The target is the plasmid maintenance system killer protein from Bradyrhizobium.

Target sequence: MRIGFSTAALARTFSEFDRLRRAFGDEMAYKLANRMAVLDAADTLALVPSMPPIGCRQLDGDARFGVMVAKTQRLVFCAVGANVRKRAVDLARVTEIEIEGVR

Starting binder: SRYWNGAPYVRELFGGAAGDDPARHAELYAIFKELVREALLAGEPVDPELDALVARLRREASRLFRERKR

Modelled complex:
């Protein structure tokens, strides 16, 4: 999928592995890099696994999703072009996402 | 670019097999991305398959580098 960022600061942090490592530490940086590669390779959000260890799931109420990057942390993103009033997002139609951070 | 690009990460994803050539990094990332996409379409478990794909690409990258040397 096409991957954007909610802020220029996030885009800069993800632009190089050294920046990612300084922001999150070594272990998290490797996990984030692997999750980004999966999201990049998936043609649509429907191809992103919902089962652990990826565990992609919709977060509360909006076109917002998270994939697991640690036991208690997720890489959070939104589906670009999704109707924000709809709680049922058609994942097979999502081809662009925007990274919001790690929560 | 305004969109994320995985090519700068290739050294960390594939280790020493990637070398230092940016054109190699882009090529290796494109191959890796295609293999990940194929695994996703097949419904294969991704994290164990990512380790296998990384190991496979490390072997193929070494072969590709040898083939370009004449």
């Amino acid at each position: 999928m096409r991957i954007g960022f909610s802020t220029a600061a996030l885009a800069r942090t993800f632009s190089e592995f050294d920046r990612l490592r300084r922001a999150f530490g070594d272990e998290m940086a490797y996990k984030l890099a692997n999750r980004m590669a999966v999201l990049d390779a998936a043609d649509t959000l429907a191809l992103v696994p919902s089962m652990p260890p990826i565990g992609c799931r919709q977060l509360d109420g909006d076109a917002r999703f998270g994939v697991m990057v640690a036991k208690t942390q997720r890489l959070v993103f939104c589906a670009v072009g999704a109707n924000v009033r709809k709680r049922a997002v058609d994942l097979a139609r999502v081809t662009e996402i925007e990274i919001e951070g790690v929560r | 670019s305004r969109y994320w690009n995985g090519a700068p990460y290739v050294r960390e994803l594939f280790g020493g097999a990637a070398g230092d050539d940016p054109a190699r990094h882009a090529e290796l990332y494109a191959i890796f991305k295609e293999l990940v996409r194929e695994a996703l379409l097949a419904g294969e478990p991704v994290d164990p398959e990512l380790d296998a794909l990384v190991a496979r690409l490390r072997r193929e990258a070494s072969r590709l580098f040898r083939e370009r040397k004449r």

Nothing here was measured in the lab; all structures and binding effects are computational predictions.

Round 1 changed the binder with E12L and L41S, and its predicted hold on the target was about as strong as that of the template (the best design so far, here the starting one). In the binder's first helix, leucine rested against target F17 just as glutamate had. In the second helix, the small, polar serine gave up L41's contact with target L47. Binder W4 and Y9 also lost some contact with target F14, while binder Y3 reached target G4. Neither change was kept.

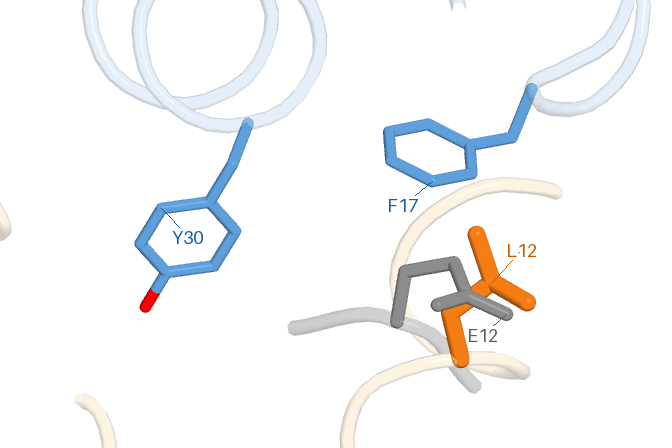
E12L near target F17 and Y30, with the old side chain in gray, the new one in orange and the target's residues in blue. Only one of the repeated predictions is pictured each time, with dashes for its possible hydrogen bonds; the text goes by what most predictions agree on, which may be fewer bonds.

Round 2 assessed Y9D, whose predicted binding was weaker than the template's. The tyrosine, in the binder's first helix, had hydrogen-bonded to the backbone of target F14 and lain against F14, E16, F17, L20 and A33. Aspartate only grazed F17. A short, charged side chain is probably a poor substitute for a ring in this largely hydrophobic patch, and the tyrosine stayed.

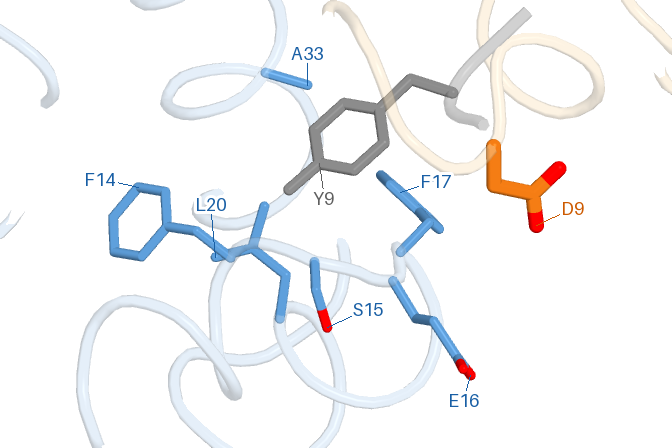
Y9D with target F14, S15, E16, F17, L20 and A33.

Following K33I in round 3, the complex was predicted to be far less stable. This lysine in the binder's second helix had formed a salt bridge with target D40 and leaned against D40 and A41. Isoleucine cannot pair with a carboxylate, which may explain the loss, but the variant could not be placed reliably on the target, so its contacts are unknown. It was dropped.

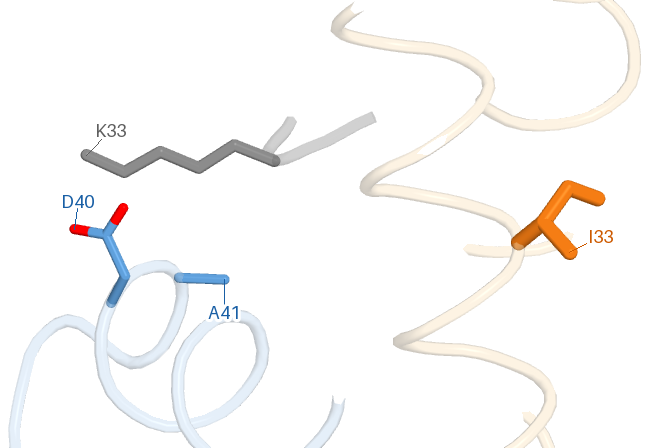
K33I laid onto the earlier design's pose, beside target D40 and A41.

In round 4, the binder bearing D47N was predicted to engage the target about as tightly as the template. The aspartate, in the loop before the binder's third helix, had paired with target R35 and touched P53. Neutral asparagine held no lasting contact, although neighbouring binder P48 now met target P53. The salt bridge looked dispensable, but with no gain the template stood.

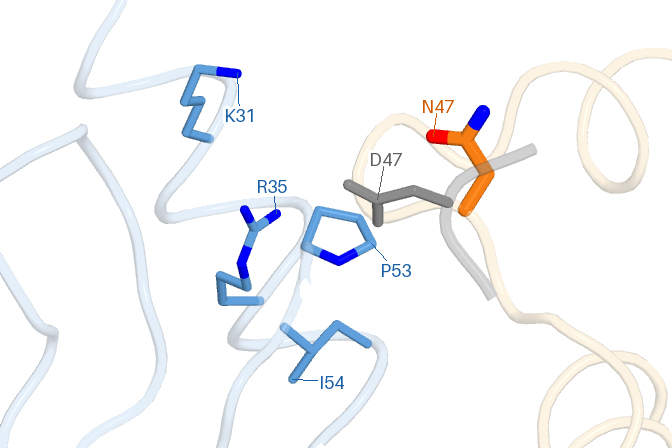
D47N with target K31, R35, P53 and I54.

With Y29F and R37H together in round 5, predicted binding fell sharply. Both positions are in the binder's second helix, where Y29 had hydrogen-bonded to target D40, and R37 had touched target A41 and formed a salt bridge with D43. Phenylalanine lacks the hydroxyl, and histidine is shorter than arginine and mostly uncharged. No trustworthy binding arrangement emerged, and the blame could not be divided between the changes. Both were discarded.

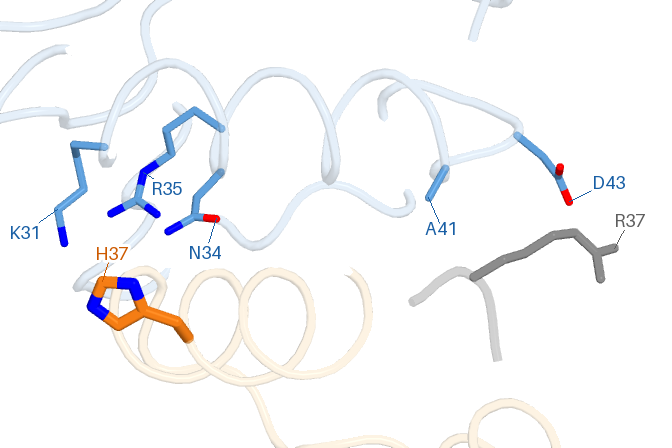
R37H laid onto the earlier design's pose, with target K31, N34, R35, A41 and D43.

Round 6 tried V54F, which gave a gain in predicted affinity. The valine in the binder's third helix had made no consistent contact with the target, whereas phenylalanine reached target N34. The larger side chain probably helped by covering surface that valine was too short to reach. This variant became the template.

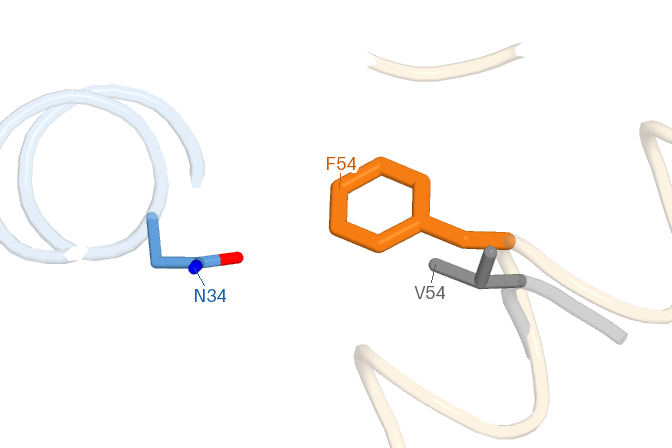
V54F beside target N34.

In the W4F variant of round 7, the modelled association was about as strong as in the template. In the binder's N-terminal loop, phenylalanine preserved the backbone hydrogen bond with target I3 and the contacts with I3, F5, M36 and D40. It lost tryptophan's contact with target F14, including a hydrogen bond to that backbone. Elsewhere, binder P8 met target E16 and binder L50 met target P53 and I54, while some other contacts faded. The smaller ring seemed sufficient, but it was not adopted in this round.

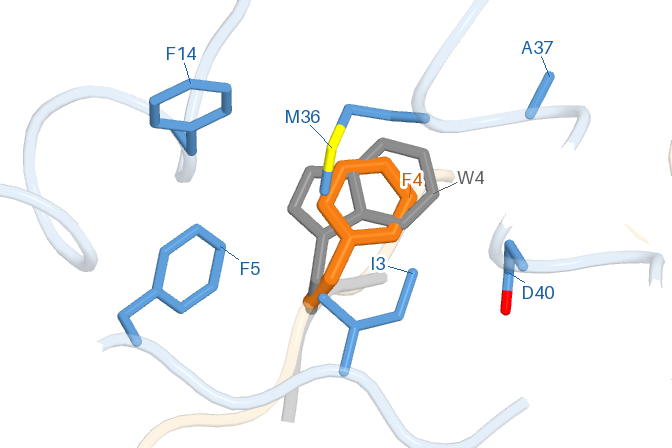
W4F with target I3, F5, F14, M36, A37 and D40.

Round 8 examined D47E, and its predicted binding was on par with the template's. In this template, the binder's loop aspartate paired with target K31 and R35. Glutamate carries the same charge on a longer arm, yet it kept only the contact with target P53. As in round 4, these exposed-looking loop pairings appeared to count for little. The aspartate remained.

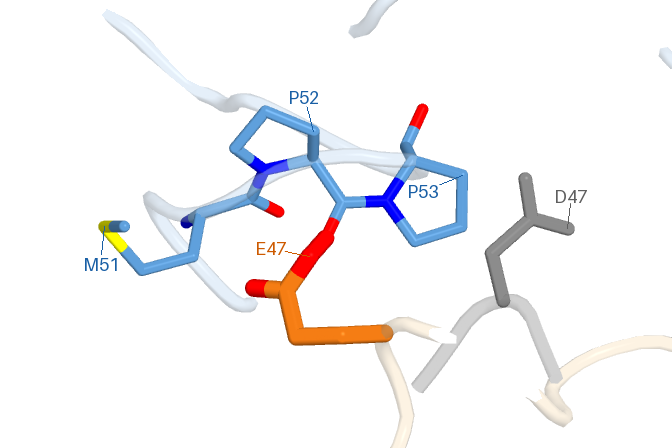
D47E near target M51, P52 and P53, with the old binder laid onto the new pose.

After Y3W in round 9, the computed stability of the complex was much lower. The binder's loop tyrosine had lain against target R2, I3 and E96, and tryptophan kept those contacts and added G4. Farther away, binder Y9 lost a contact with target F14, and binder Y29 lost one with target D40. The bulkier ring may have nudged the binder out of place, but the contacts do not really explain so large a drop. The change was rejected.

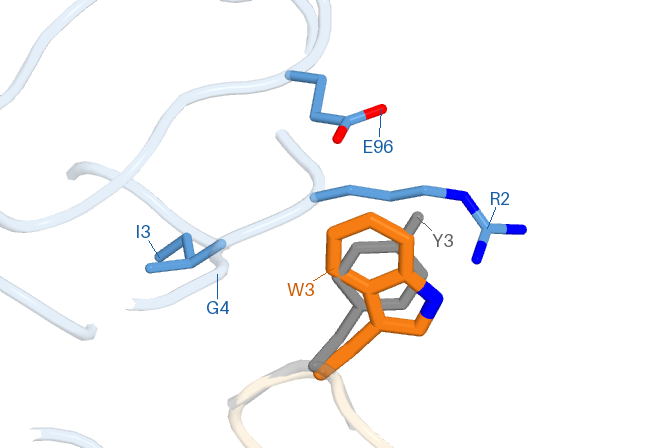
Y3W with target R2, I3, G4 and E96.

The binder carrying E12L alone, in round 10, was expected to grip the target about as tightly as the template. Leucine maintained the first helix's contact with target F17 and removed a negative charge close to target D18. That might have helped, but binder Y9 lost contact with F17, and other small gains and losses came with it. The position seemed tolerant of either side chain, and the template was unchanged.

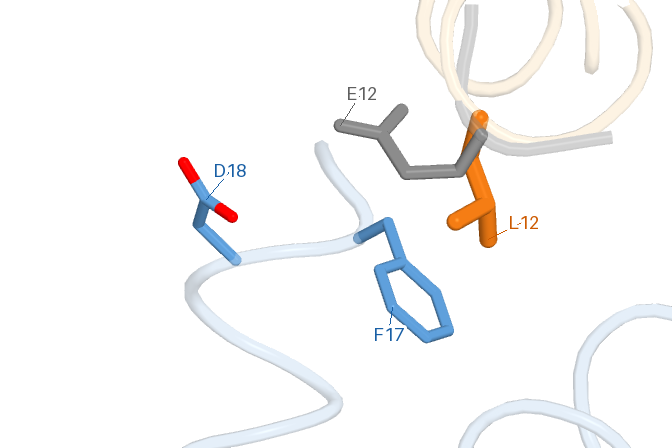
E12L beside target F17 and D18.

Round 11 combined L40Q and L50F, and predicted binding dropped steeply. In the binder's second helix, L40 had nestled among target V38, A41, A42 and P49. Glutamine hydrogen-bonded to the V38 backbone and touched A42, but let go of A41 and P49. In the third helix, phenylalanine at position 50 extended leucine's contact with target N34 to A37 and V38, while binder Y9 lost contacts with target F14 and L20. A polar amide in a hydrophobic spot is a plausible cause, as is crowding by the ring. Neither change was tested alone, and neither was kept.

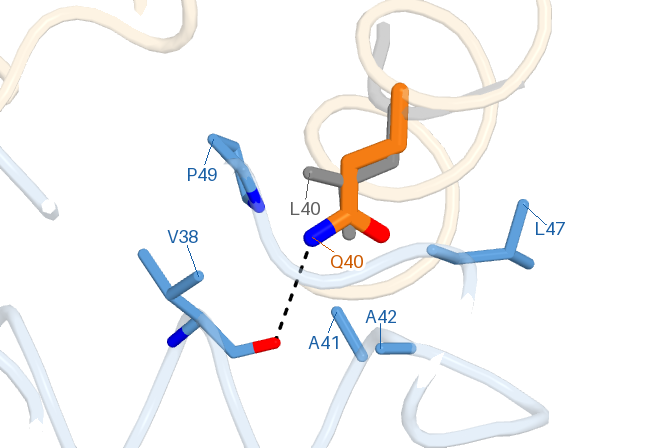
L40Q with target V38, A41, A42, L47 and P49.

The R37Y variant of round 12 showed a large loss of predicted affinity. Tyrosine removed the positive charge through which the binder's second helix had paired with target D43, and the variant had no dependable placement. Since this change came alone, it showed that position 37 mattered in its own right, probably through that salt bridge. The arginine stayed.

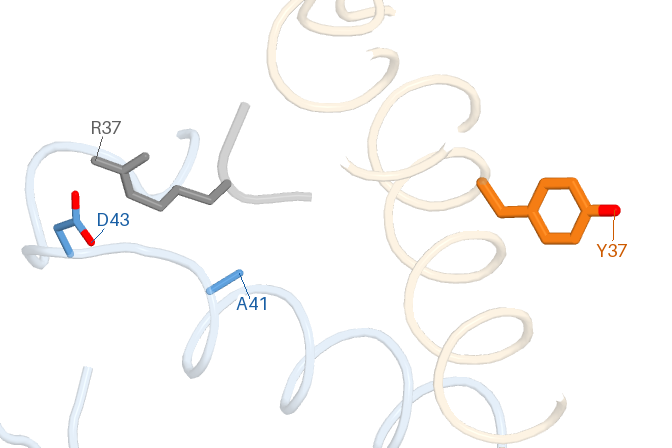
R37Y laid onto the earlier design's pose, beside target A41 and D43.

With K33Q in round 13, the predicted attachment to the target was far weaker than the template's. Glutamine is fairly long and can donate hydrogen bonds, but it held neither of the lysine's partners, target D40 and A41, and the binder sat in a different orientation. Together with K33I, this suggested that the position needed a positive charge and that polarity alone would not do. The change was set aside.

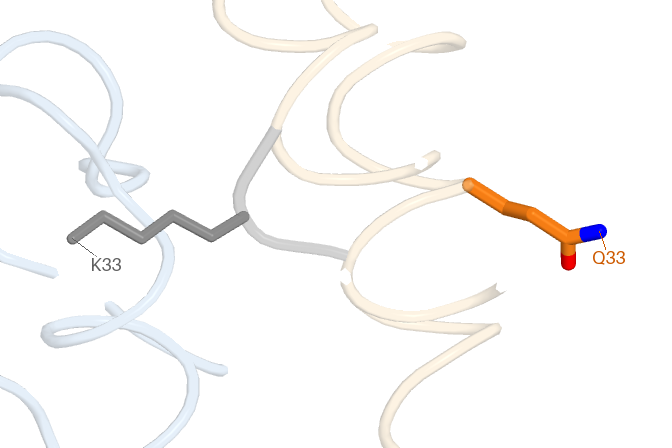
K33Q with the old binder laid onto the new pose, where no target residue is close enough to be drawn.

Round 14 tested W4L with V36F, and modelled binding was much weaker than the template's. Leucine in the binder's N-terminal loop retained none of tryptophan's contacts. The binder shifted, so that its Y3 took over the backbone hydrogen bond with target I3 and its R2 came near the like-charged target R2. In the second helix, phenylalanine at position 36 added target V38 and A42 to valine's contact with A41. Losing the ring at position 4 could have caused the slip, but so could the extra bulk at 36. Both changes were dropped.

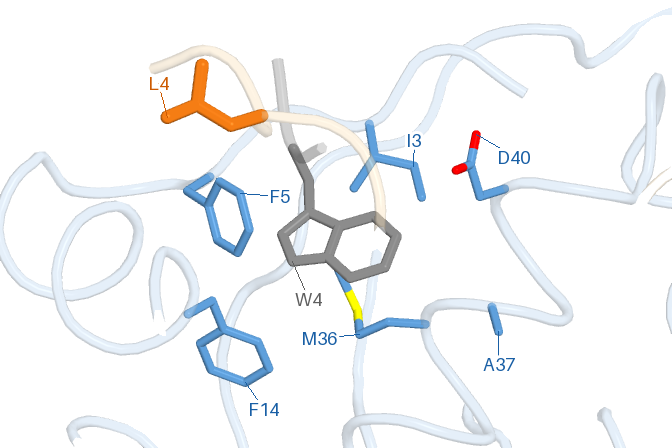
W4L with target I3, F5, F14, M36, A37 and D40.

Following Y29T in round 15, the modelled complex was less stable. Tyrosine had reached from the binder's second helix to touch and hydrogen-bond with target D40. Threonine also has a hydroxyl, but it made no lasting contact, presumably because it is too short. A new contact between binder V46 and target V38 did not compensate, and the tyrosine was retained.

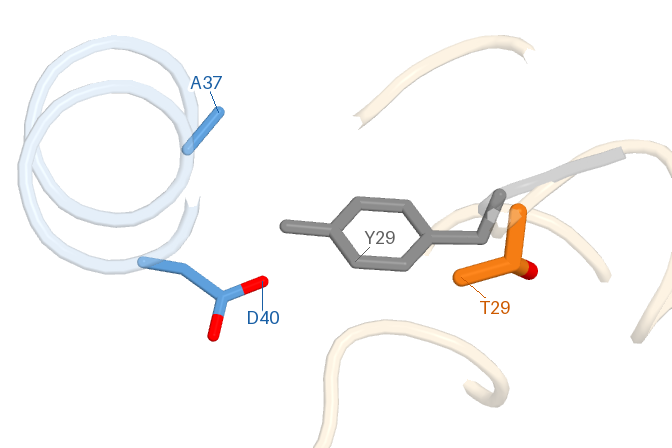
Y29T beside target A37 and D40.

In round 16, the binder bearing W4F and P45D was predicted to engage the target more tightly than the template. F4 behaved as in round 7, holding target I3, F5, M36 and D40 while releasing F14. In the loop after the binder's second helix, D45 touched target P49, where proline had made no regular contact. Binder E12 also gained a salt bridge with target R21, and binder L50 again reached target P53 and I54. Because W4F alone had been neutral on the same template, the gain pointed to P45D, either by itself or in combination. Removing the rigid proline may have let the loop settle more favorably. Both changes entered the template.

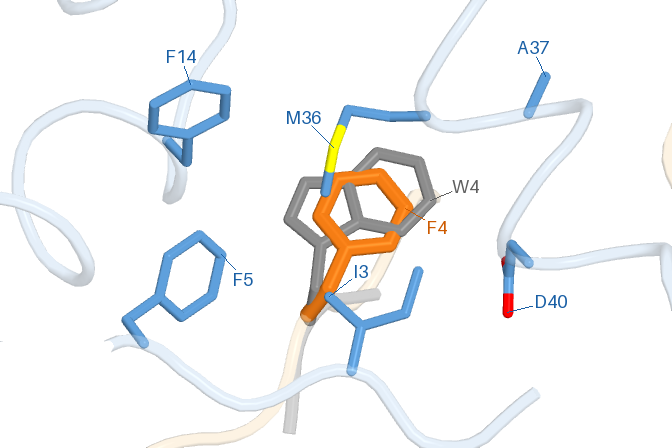
W4F, made together with P45D, with target I3, F5, F14, M36, A37 and D40.

With P8S in round 17, predicted binding went up. In the binder's first helix, proline had rested against target E16, whereas serine hydrogen-bonded to the backbone of target S15. Binder Y29 also regained packing against target D40 that had faded in the previous round. A small hydroxyl probably suits this spot because it can satisfy a backbone group, which proline's side chain cannot. The change was carried forward.

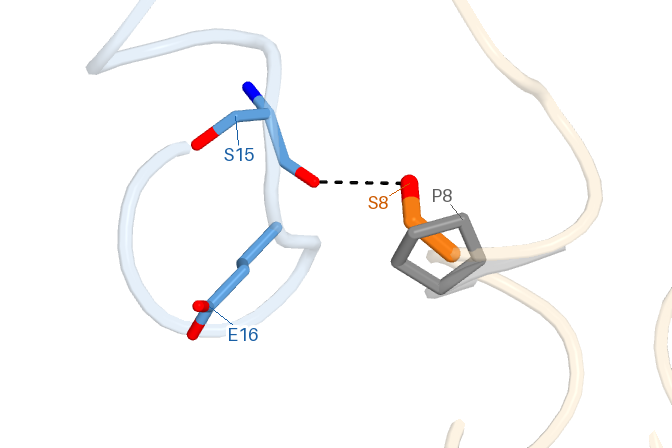
P8S beside target S15 and E16.

Round 18 introduced K33D, which brought a large loss of predicted affinity. It replaced the binder's salt bridge to target D40 with a like charge, and no credible arrangement of the complex was found. Repulsion may have contributed, although the neutral replacements had also fared very poorly, so losing the lysine was probably enough. The template kept K33.

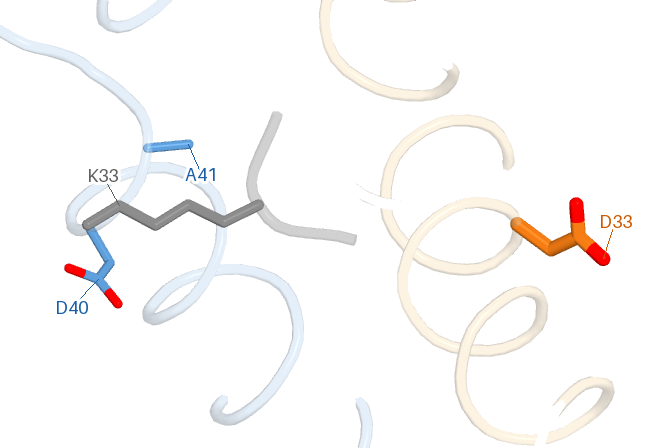
K33D laid onto the earlier design's pose, beside target D40 and A41.

In the A55D variant of round 19, the computed hold on the target was about as strong as in the template. Alanine in the binder's third helix had made no consistent contact, and aspartate added a hydrogen bond to target Y30. Such a bond may only just repay the cost of stripping water from a carboxylate. The change was not kept.

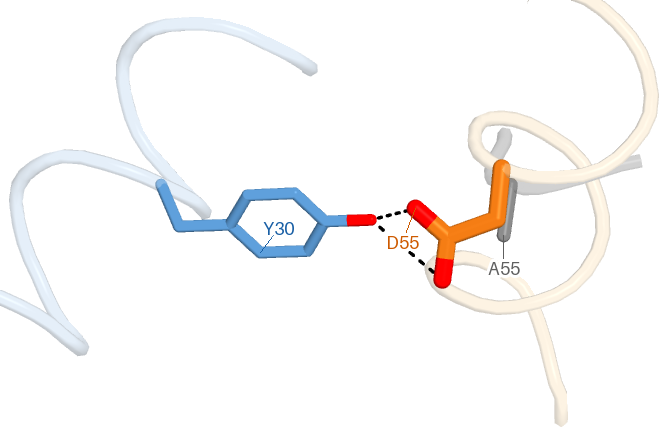
A55D beside target Y30.

The best design was the one from round 17, carrying W4F, P8S, P45D and V54F. It was predicted to bind far better than the starting binder, and its interface was modelled with confidence.

Final binder: SRYFNGASYVRELFGGAAGDDPARHAELYAIFKELVREALLAGEDVDPELDALFARLRREASRLFRERKR

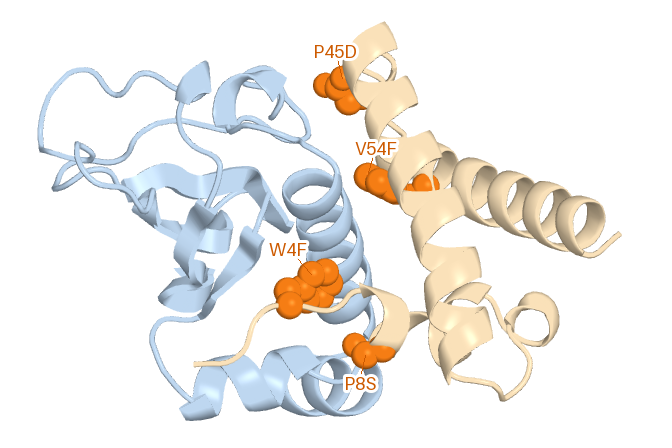
The whole final complex, with the target in pale blue, the binder in pale orange and the side chains that differ from the start as orange spheres.

The predictions favor a binder whose second helix presents positive charges to the target's acidic residues, with K33 facing D40 and R37 facing D43. Every variant that replaced either one suffered a large predicted loss. They also favor a tyrosine at binder position 29, long enough to hydrogen-bond with target D40.

Aromatic side chains carry much of the remaining modelled interface. Binder Y9 covers the target's F14, F17 and L20 patch, and either phenylalanine or tryptophan at position 4 fits against target I3, F5 and M36 while the backbone pairs with I3. The gains came with phenylalanine at 54 against target N34, serine at 8 beside the target S15 backbone, and aspartate at 45 near target P49, the last tested only alongside W4F. Binder positions 12, 41, 47 and 55 tolerated the changes tried.

The predictions argue against removing the charges at 33 and 37, shortening Y9 or Y29, and enlarging Y3 to tryptophan. Keeping a ring at 4, a small hydrophobic residue at 36 and leucines at 40 and 50 is the cautious choice, though that evidence came from paired changes. An extra contact or hydrogen bond did not by itself ensure better predicted binding.